# Designing a minibinder for a Legionella prophage regulatory protein-like protein

The binder covers an arginine-rich helical face of this Legionella prophage regulatory protein-like protein, along with an exposed methionine and a neighbouring strand. The structures and outcomes described here are computed estimates, and confirming them would take experiments.

Target sequence: MKKIPIEQQLLFINEVEKITGCNRMTLRRWWTTGNFPKPVKLNGSVLAWHYDTIQGWINENTKSTFNPPV

Starting binder, 93 residues: NNYSAKDLILYEEMYDVMDDAGDDVLDILESKSVSEMLSERNSFMKLLRKAVKKKFRSRKSKFMDRIFNLAFEKFEKDFDSELEKIEAKKLAQ

Co-folded model of the target and the binder:
């Protein structure tokens, strides 16, 4: 079995709630309106994101508010 | 308490049903007055509790009532947090 790269590891919705400080109703409204990455469903019910997806969102939303060349 | 993976799935399914209904209700409440929102919130919670219990009554879980209470309590807290944001927005206008 090959090791999973860290950027492909999963964060579950309870972890994403902690990271963002937002409850899952807020997160759902965001991802359904295009303001947050959509989760994947594991086993039909359990919501998760790839680590790299959440990290990318954090980077864009903590640094992209100041981007003078664009 | 020895919850199984099946119990986690049940919790998440219950929350999803509550979340879908709650999202629709929050959209409706955005057009209502602050005074109407409390009465409508209480009516919604009573109907939701009954509807979700009925929807999941045939599921096999040793901890059904406890799982429902945990999911409903989390949902109620989340819903009320969203409702407070709507109230604050209306009062600031």
């Amino acid at each position: 079995m090959k090791k999973i790269p860290i950027e492909q590891q999963l964060l579950f919705i309870n972890e994403v709630e902690k990271i963002t400080g937002c409850n899952r109703m807020t997160l759902r409204r965001w991802w359904t309106t295009g303001n947050f990455p959509k989760p994947v469903k594991l086993n039909g019910s359990v919501l998760a994101w790839h680590y790299d997806t959440i990290q990318g969102w954090i980077n864009e939303n903590t640094k992209s508010t100041f981007n003078p060349p664009v | 308490n020895n919850y199984s993976a099946k119990d986690l799935i049940l919790y998440e399914e219950m929350y999803d049903v509550m979340d879908d209904a709650g999202d629709d209700v929050l959209d409706i409440l955005e057009s209502k007055s602050v005074s109407e929102m409390l009465s409508e919130r209480n009516s919604f919670m009573k109907l939701l509790r009954k509807a979700v219990k009925k929807k999941f009554r045939s599921r096999k879980s040793k901890f059904m009532d406890r799982i429902f209470n945990l999911a409903f309590e989390k949902f109620e807290k989340d819903f009320d947090s969203e409702l407070e944001k709507i109230e604050a927005k209306k009062l600031a206008q």

The binder meets the target through its first and third helices. Each step mutates the working design, the best binder so far, and is compared with it.

## Step 1

What happens with Ile9→His, Asp19→Ile and Leu26→Asp, all in helix 1? The variant ranks worse and is dropped. Asp19 forms a salt bridge with target Arg28, which isoleucine cannot do, while Ile9 and Leu26 only graze the target. The variant's placement is uncertain, and no single mutation can be blamed.

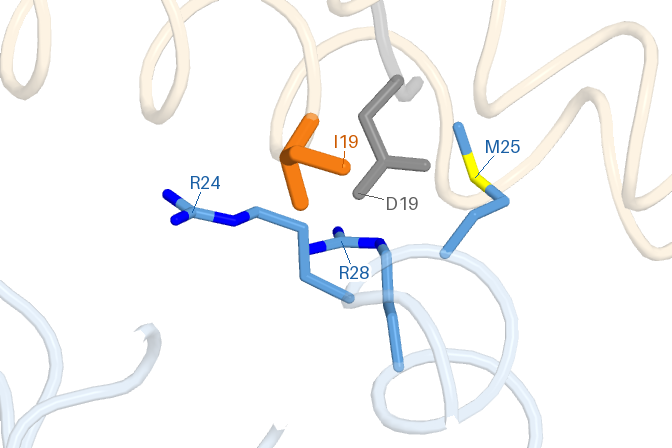
Asp19→Ile near target Arg24, Met25 and Arg28, with the old side chain gray, the new one orange and target residues blue. Throughout, dashed lines are the polar contacts of just the one model drawn; the text follows the consensus of the predictions, so the two can differ.

## Step 2

How do Asp16→Ile and Lys85→Arg fare? They score about level, so the working design stays. Ile16, like the aspartate, hardly reaches the target. In helix 3, position 85 trades a hydrogen bond to target Thr26 for contact with the like-charged Arg29. Salt bridges elsewhere rearrange, and gains may offset losses.

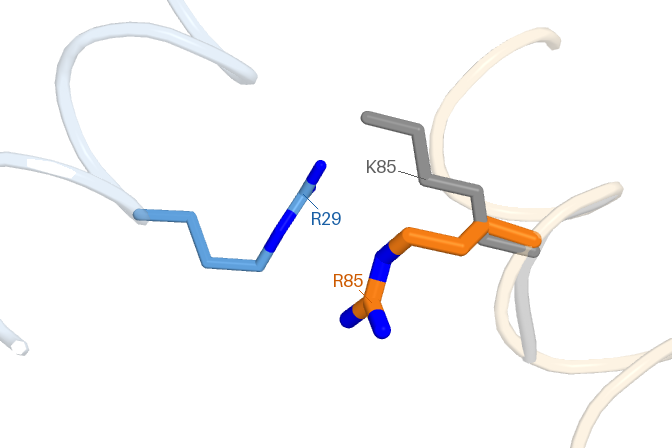
Lys85→Arg near target Arg29, with the old binder laid onto the new pose.

## Step 3

What does Glu12→Met do in helix 1? It scores far below the working design and is discarded. Glu12 pairs with target Arg24 and rests against Ser45. Methionine offers similar length without charge, and no reliable pose emerges, suggesting that the salt bridge matters.

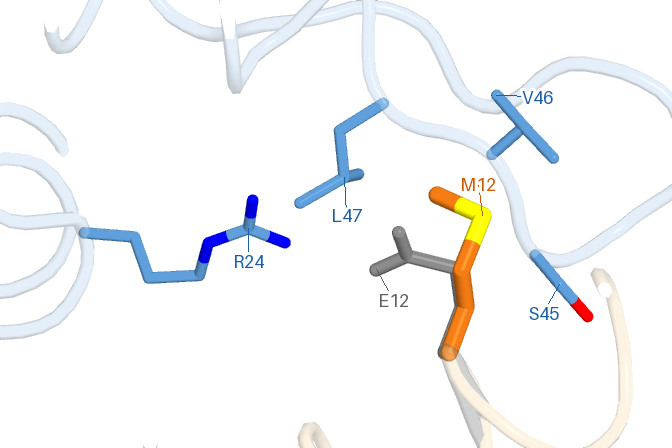
Glu12→Met near target Arg24, Ser45, Val46 and Leu47, with the variant laid onto the earlier pose.

## Step 4

And Glu12→Pro? This is also far inferior by the score, so Glu12 stays. The pose is again uncertain. Proline can disrupt a helix, but the loss it shares with methionine is the charge that pairs with target Arg24.

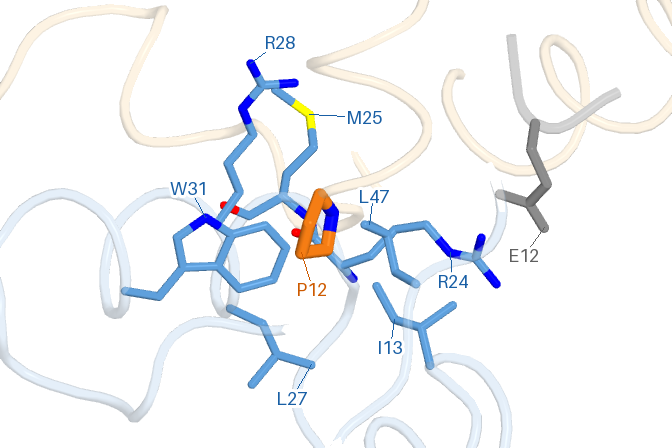
Glu12→Pro near target residues including Arg24, Arg28 and Leu47, with the variant laid onto the earlier pose.

## Step 5

What comes of Leu8→Tyr, Asp16→Asn and Asp19→Glu in helix 1? The trio ranks far better and becomes the working design. Where Asp16 only brushed the target, Asn16 hydrogen-bonds to the backbone of its Ser45. The longer Glu19 keeps the salt bridge to target Arg28 and also reaches Met25. Tyr8 makes no lasting contact here. The new contacts plausibly explain the gain, though their shares cannot be separated.

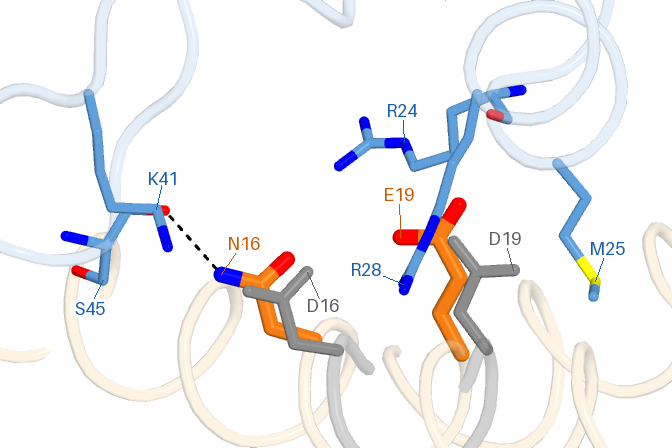
Asp19→Glu and Asp16→Asn near target Arg24, Met25, Arg28, Lys41 and Ser45.

## Step 6

How does helix 3 take Phe79→Trp and Glu82→Arg? The pair scores far lower and is set aside. Trp79 still touches target Met25, but Arg82 loses the glutamate's hydrogen bond to target Thr26 and brings positive charge beside Arg29. Binder Asp23 and Asp27 also lose their bridges to that arginine. Charge reversal is a likely cause, although the bulkier ring may contribute.

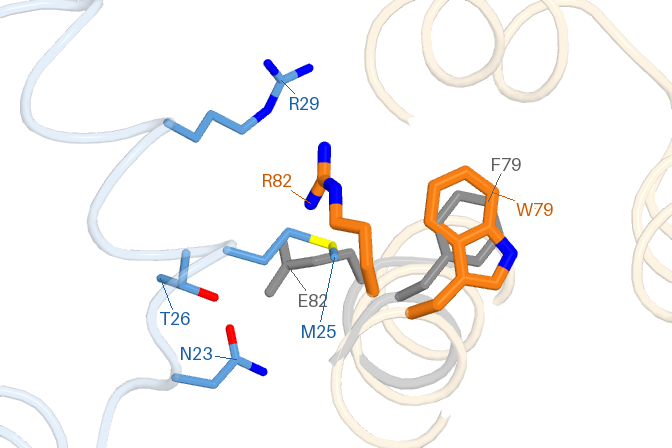
Glu82→Arg and Phe79→Trp near target Asn23, Met25, Thr26 and Arg29.

## Step 7

Where do Glu30→Lys and Lys74→Gln lead? They rank far worse, and neither is kept. No dependable pose is found. Glutamine cannot replace Lys74's salt bridge to target Glu17, and Lys30 puts a positive charge where Glu30 skimmed target Arg29. Either could hurt.

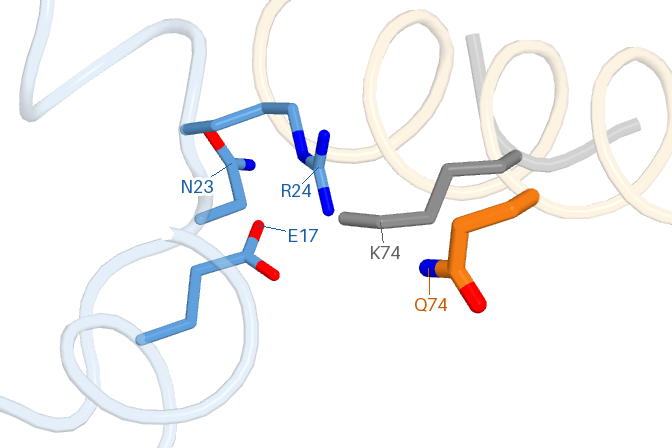
Lys74→Gln near target Glu17, Asn23 and Arg24.

## Step 8

What about Ile9→Val, Leu26→Glu and Glu82→Asp? The result is far inferior by the score and is dropped. Its placement is unclear. Ile9 lightly touches the target's strand, Leu26 leans on target Arg29, and Glu82 hydrogen-bonds to target Thr26. Aspartate may be too short for that bond, but this step cannot isolate it.

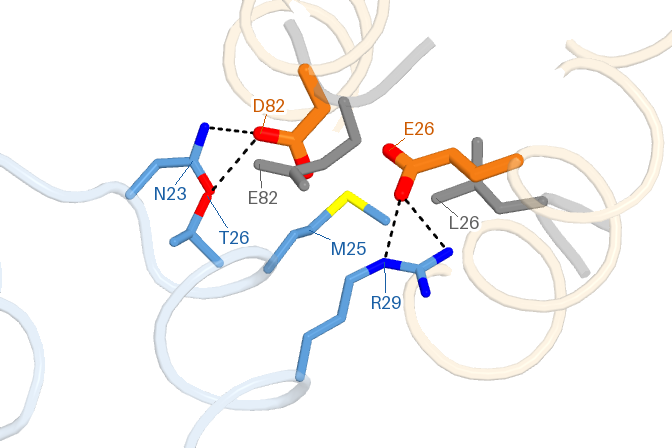
Glu82→Asp and Leu26→Glu near target Asn23, Met25, Thr26 and Arg29.

## Step 9

How do Ala5→Leu, Asp20→Glu and Asp27→Asn compare? They score below the working design, which stands. Position 5 stays off the interface. Glu20 loses the aspartate's bridge to target Arg28, as does the unchanged Glu19, and neutral Asn27 cannot form one with target Arg29. The lost charge pairing probably explains the decline.

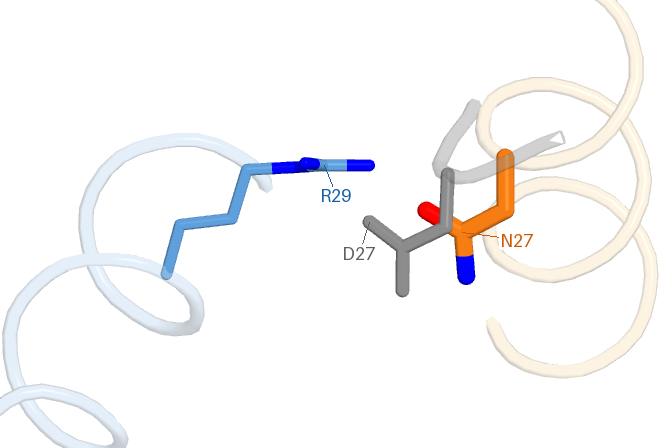
Asp27→Asn near target Arg29.

## Step 10

What follows from Asp23→Tyr and Lys85→Leu? The variant ranks far worse and is discarded. The original residues supply a salt bridge to target Arg29 and a hydrogen bond to target Thr26, respectively. With no trustworthy pose, lost bonds cannot be distinguished from a poor fit of the tyrosine ring.

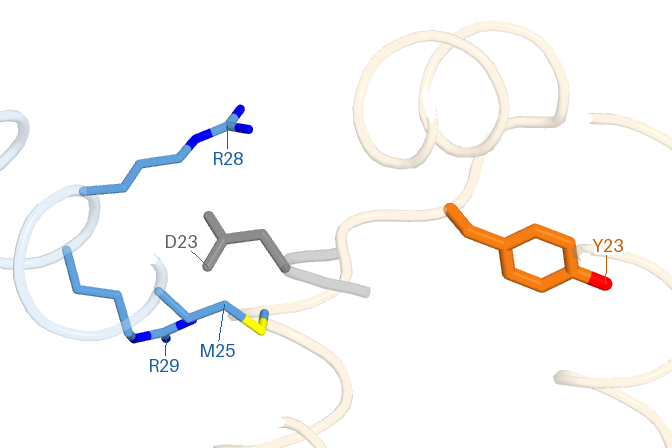
Asp23→Tyr near target Met25, Arg28 and Arg29, with the variant laid onto the earlier pose.

## Step 11

What is the effect of Glu19→Ile, Asp20→Ser and Phe79→Met? They score far below the working design and are not retained. Ile19 lies against target Arg24, Met25 and Arg28, and Met79 preserves contact with target Met25. However, positions 19 and 20 both lose their bridges to Arg28, which nonpolar contact and a new bridge elsewhere apparently cannot replace.

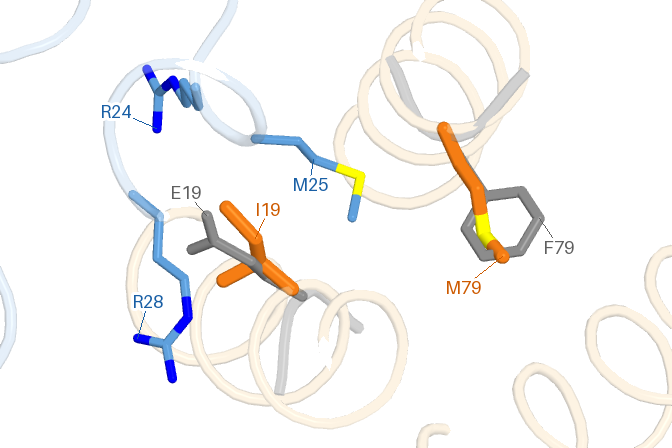
Glu19→Ile and Phe79→Met near target Arg24, Met25 and Arg28.

## Step 12

How does helix 1 respond to Glu13→Thr, Tyr15→Trp and Leu26→Tyr? This set is far inferior by the score and is dropped. Glu13 grazes target Ser45, while Tyr15 and Leu26 rest against target Arg24 and Arg29. Larger rings might crowd those arginines, but the pose is too uncertain to tell.

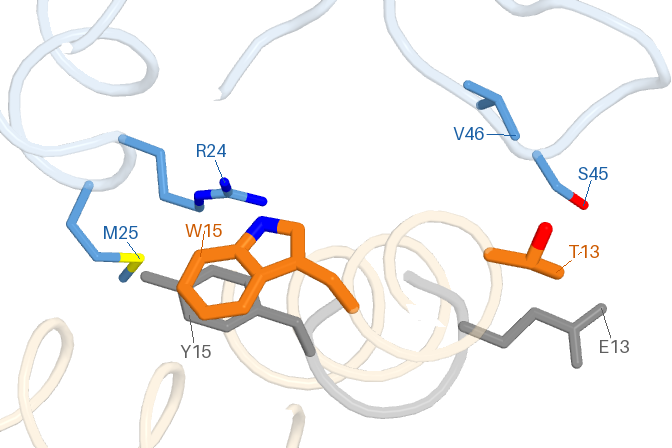
Tyr15→Trp and Glu13→Thr near target Arg24, Met25, Ser45 and Val46.

## Step 13

What does Tyr15→Leu do alone? It ranks better and joins the working design. Leucine keeps the contact with target Arg24. Binder Ile9 gains a backbone hydrogen bond to target Ser45, and Glu12 and Glu13 settle against that serine, though Phe79 leaves target Met25. The smaller side chain may let helix 1 sit closer to the strand.

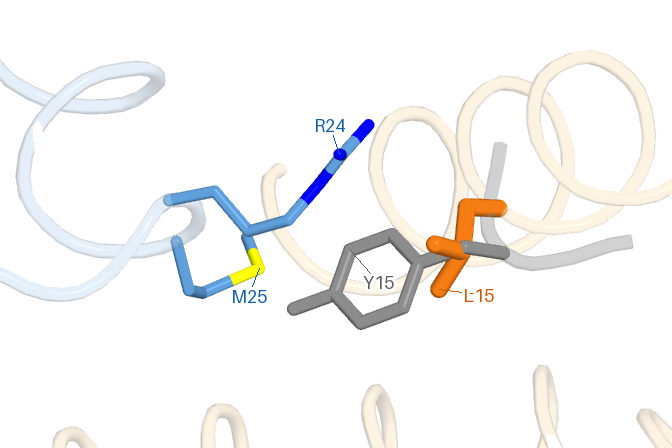
Tyr15→Leu near target Arg24 and Met25.

## Step 14

What happens with Asp23→Leu and Met45→Ile? The pair is superior by the score and is carried forward. Leu23 gives up a salt bridge to target Arg29 but nestles against Met25, Arg28 and Arg29, whose long side chains offer nonpolar surface. Binder Asn16 gains a hydrogen bond to target Arg24, while Asp27 and Glu30 lose their Arg29 bridges. Position 45, in helix 2, is off the interface, so Leu23 is the likelier contributor, though it is not tested alone.

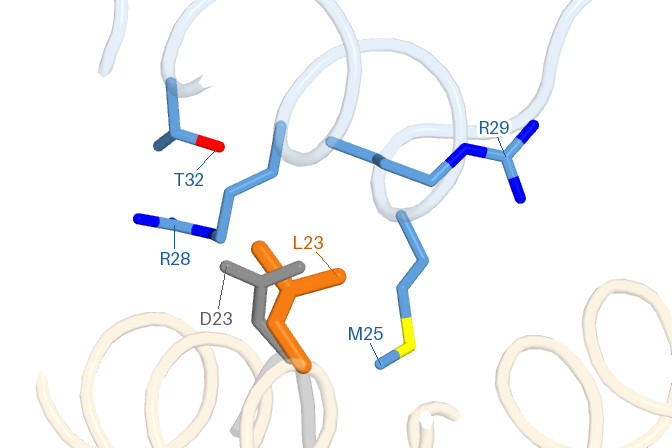
Asp23→Leu near target Met25, Arg28, Arg29 and Thr32.

## Step 15

How do Ala5→Leu and the loop mutation Ser58→Gly fare? They rank about the same, leaving the working design unchanged. Neither position makes sustained contact with the target before or after, which fits the result.

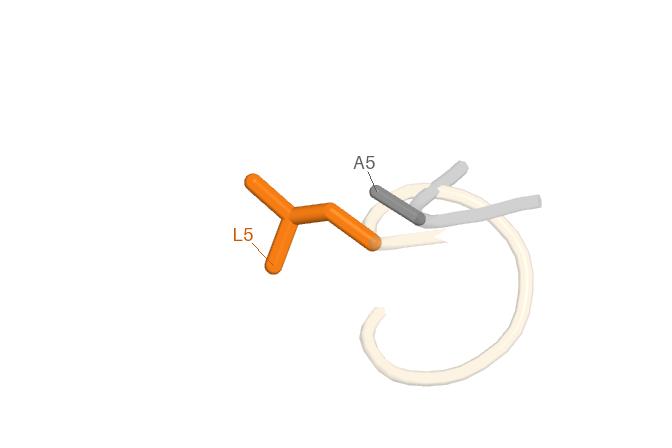
Ala5→Leu, with no target residue close enough to draw.

## Step 16

What does Glu82→Leu do in helix 3? It scores far lower, so Glu82 stays. Here the glutamate touches target Met25, hydrogen-bonds to Thr26 and forms a salt bridge with Arg29. Leucine can make neither polar interaction, and the pose becomes unreliable. Together with the arginine and aspartate variants, this suggests a need for both negative charge and reach.

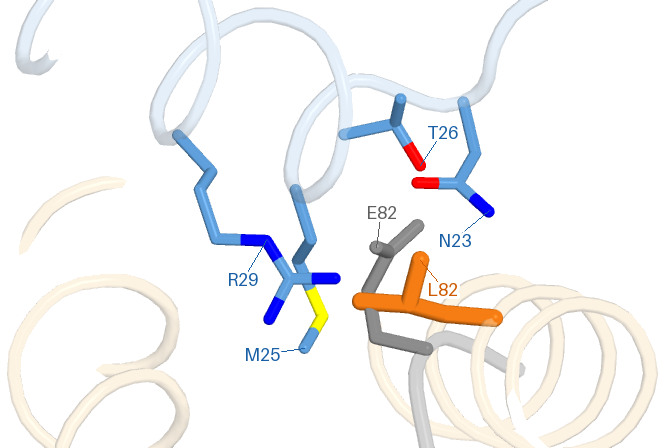
Glu82→Leu near target Asn23, Met25, Thr26 and Arg29.

## The resulting design

The best design comes from step 14 and carries Leu8→Tyr, Tyr15→Leu, Asp16→Asn, Asp19→Glu, Asp23→Leu and Met45→Ile. It ranks far better than the start, and its interface is predicted with confidence.

Final binder: NNYSAKDYILYEEMLNVMEDAGLDVLDILESKSVSEMLSERNSFIKLLRKAVKKKFRSRKSKFMDRIFNLAFEKFEKDFDSELEKIEAKKLAQ

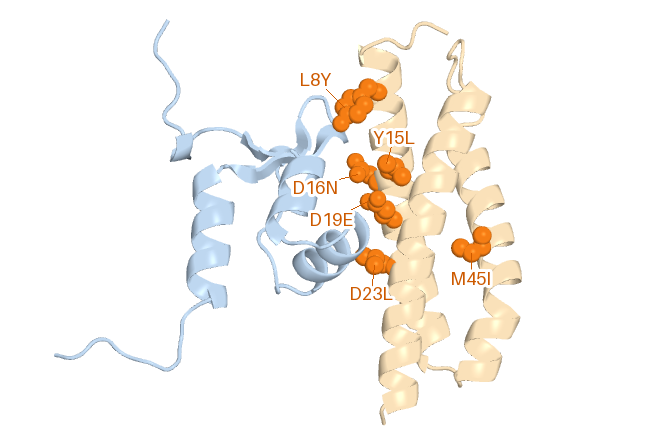
The whole final complex, with the target pale blue, the binder pale orange and side chains that differ from the start as orange spheres.

## What this target wants

The predictions favor acidic side chains facing the target's arginines: binder Glu12 at Arg24, Glu19 at Arg24 and Arg28, Asp20 at Arg28, and Glu82 at Arg29 and Thr26. The evidence is clearest for positions 12 and 82, each mutated alone.

They also favor moderately sized nonpolar residues between those charges, with Leu15 against target Arg24 and Leu23 against target Met25, Arg28 and Arg29. Binder Phe75 and Phe79 help cover that methionine. Along the target's strand, the final model has Asn16 and the backbone of Ile9 hydrogen-bonding to Ser45, with Tyr8 against Val46.

The predictions argue against removing the charge at binder position 12 or 82. More tentatively, since these mutations come in groups, they disfavor isoleucine at 19, added positive charge at 30 or 82, and larger rings at 15, 23, 26 or 79.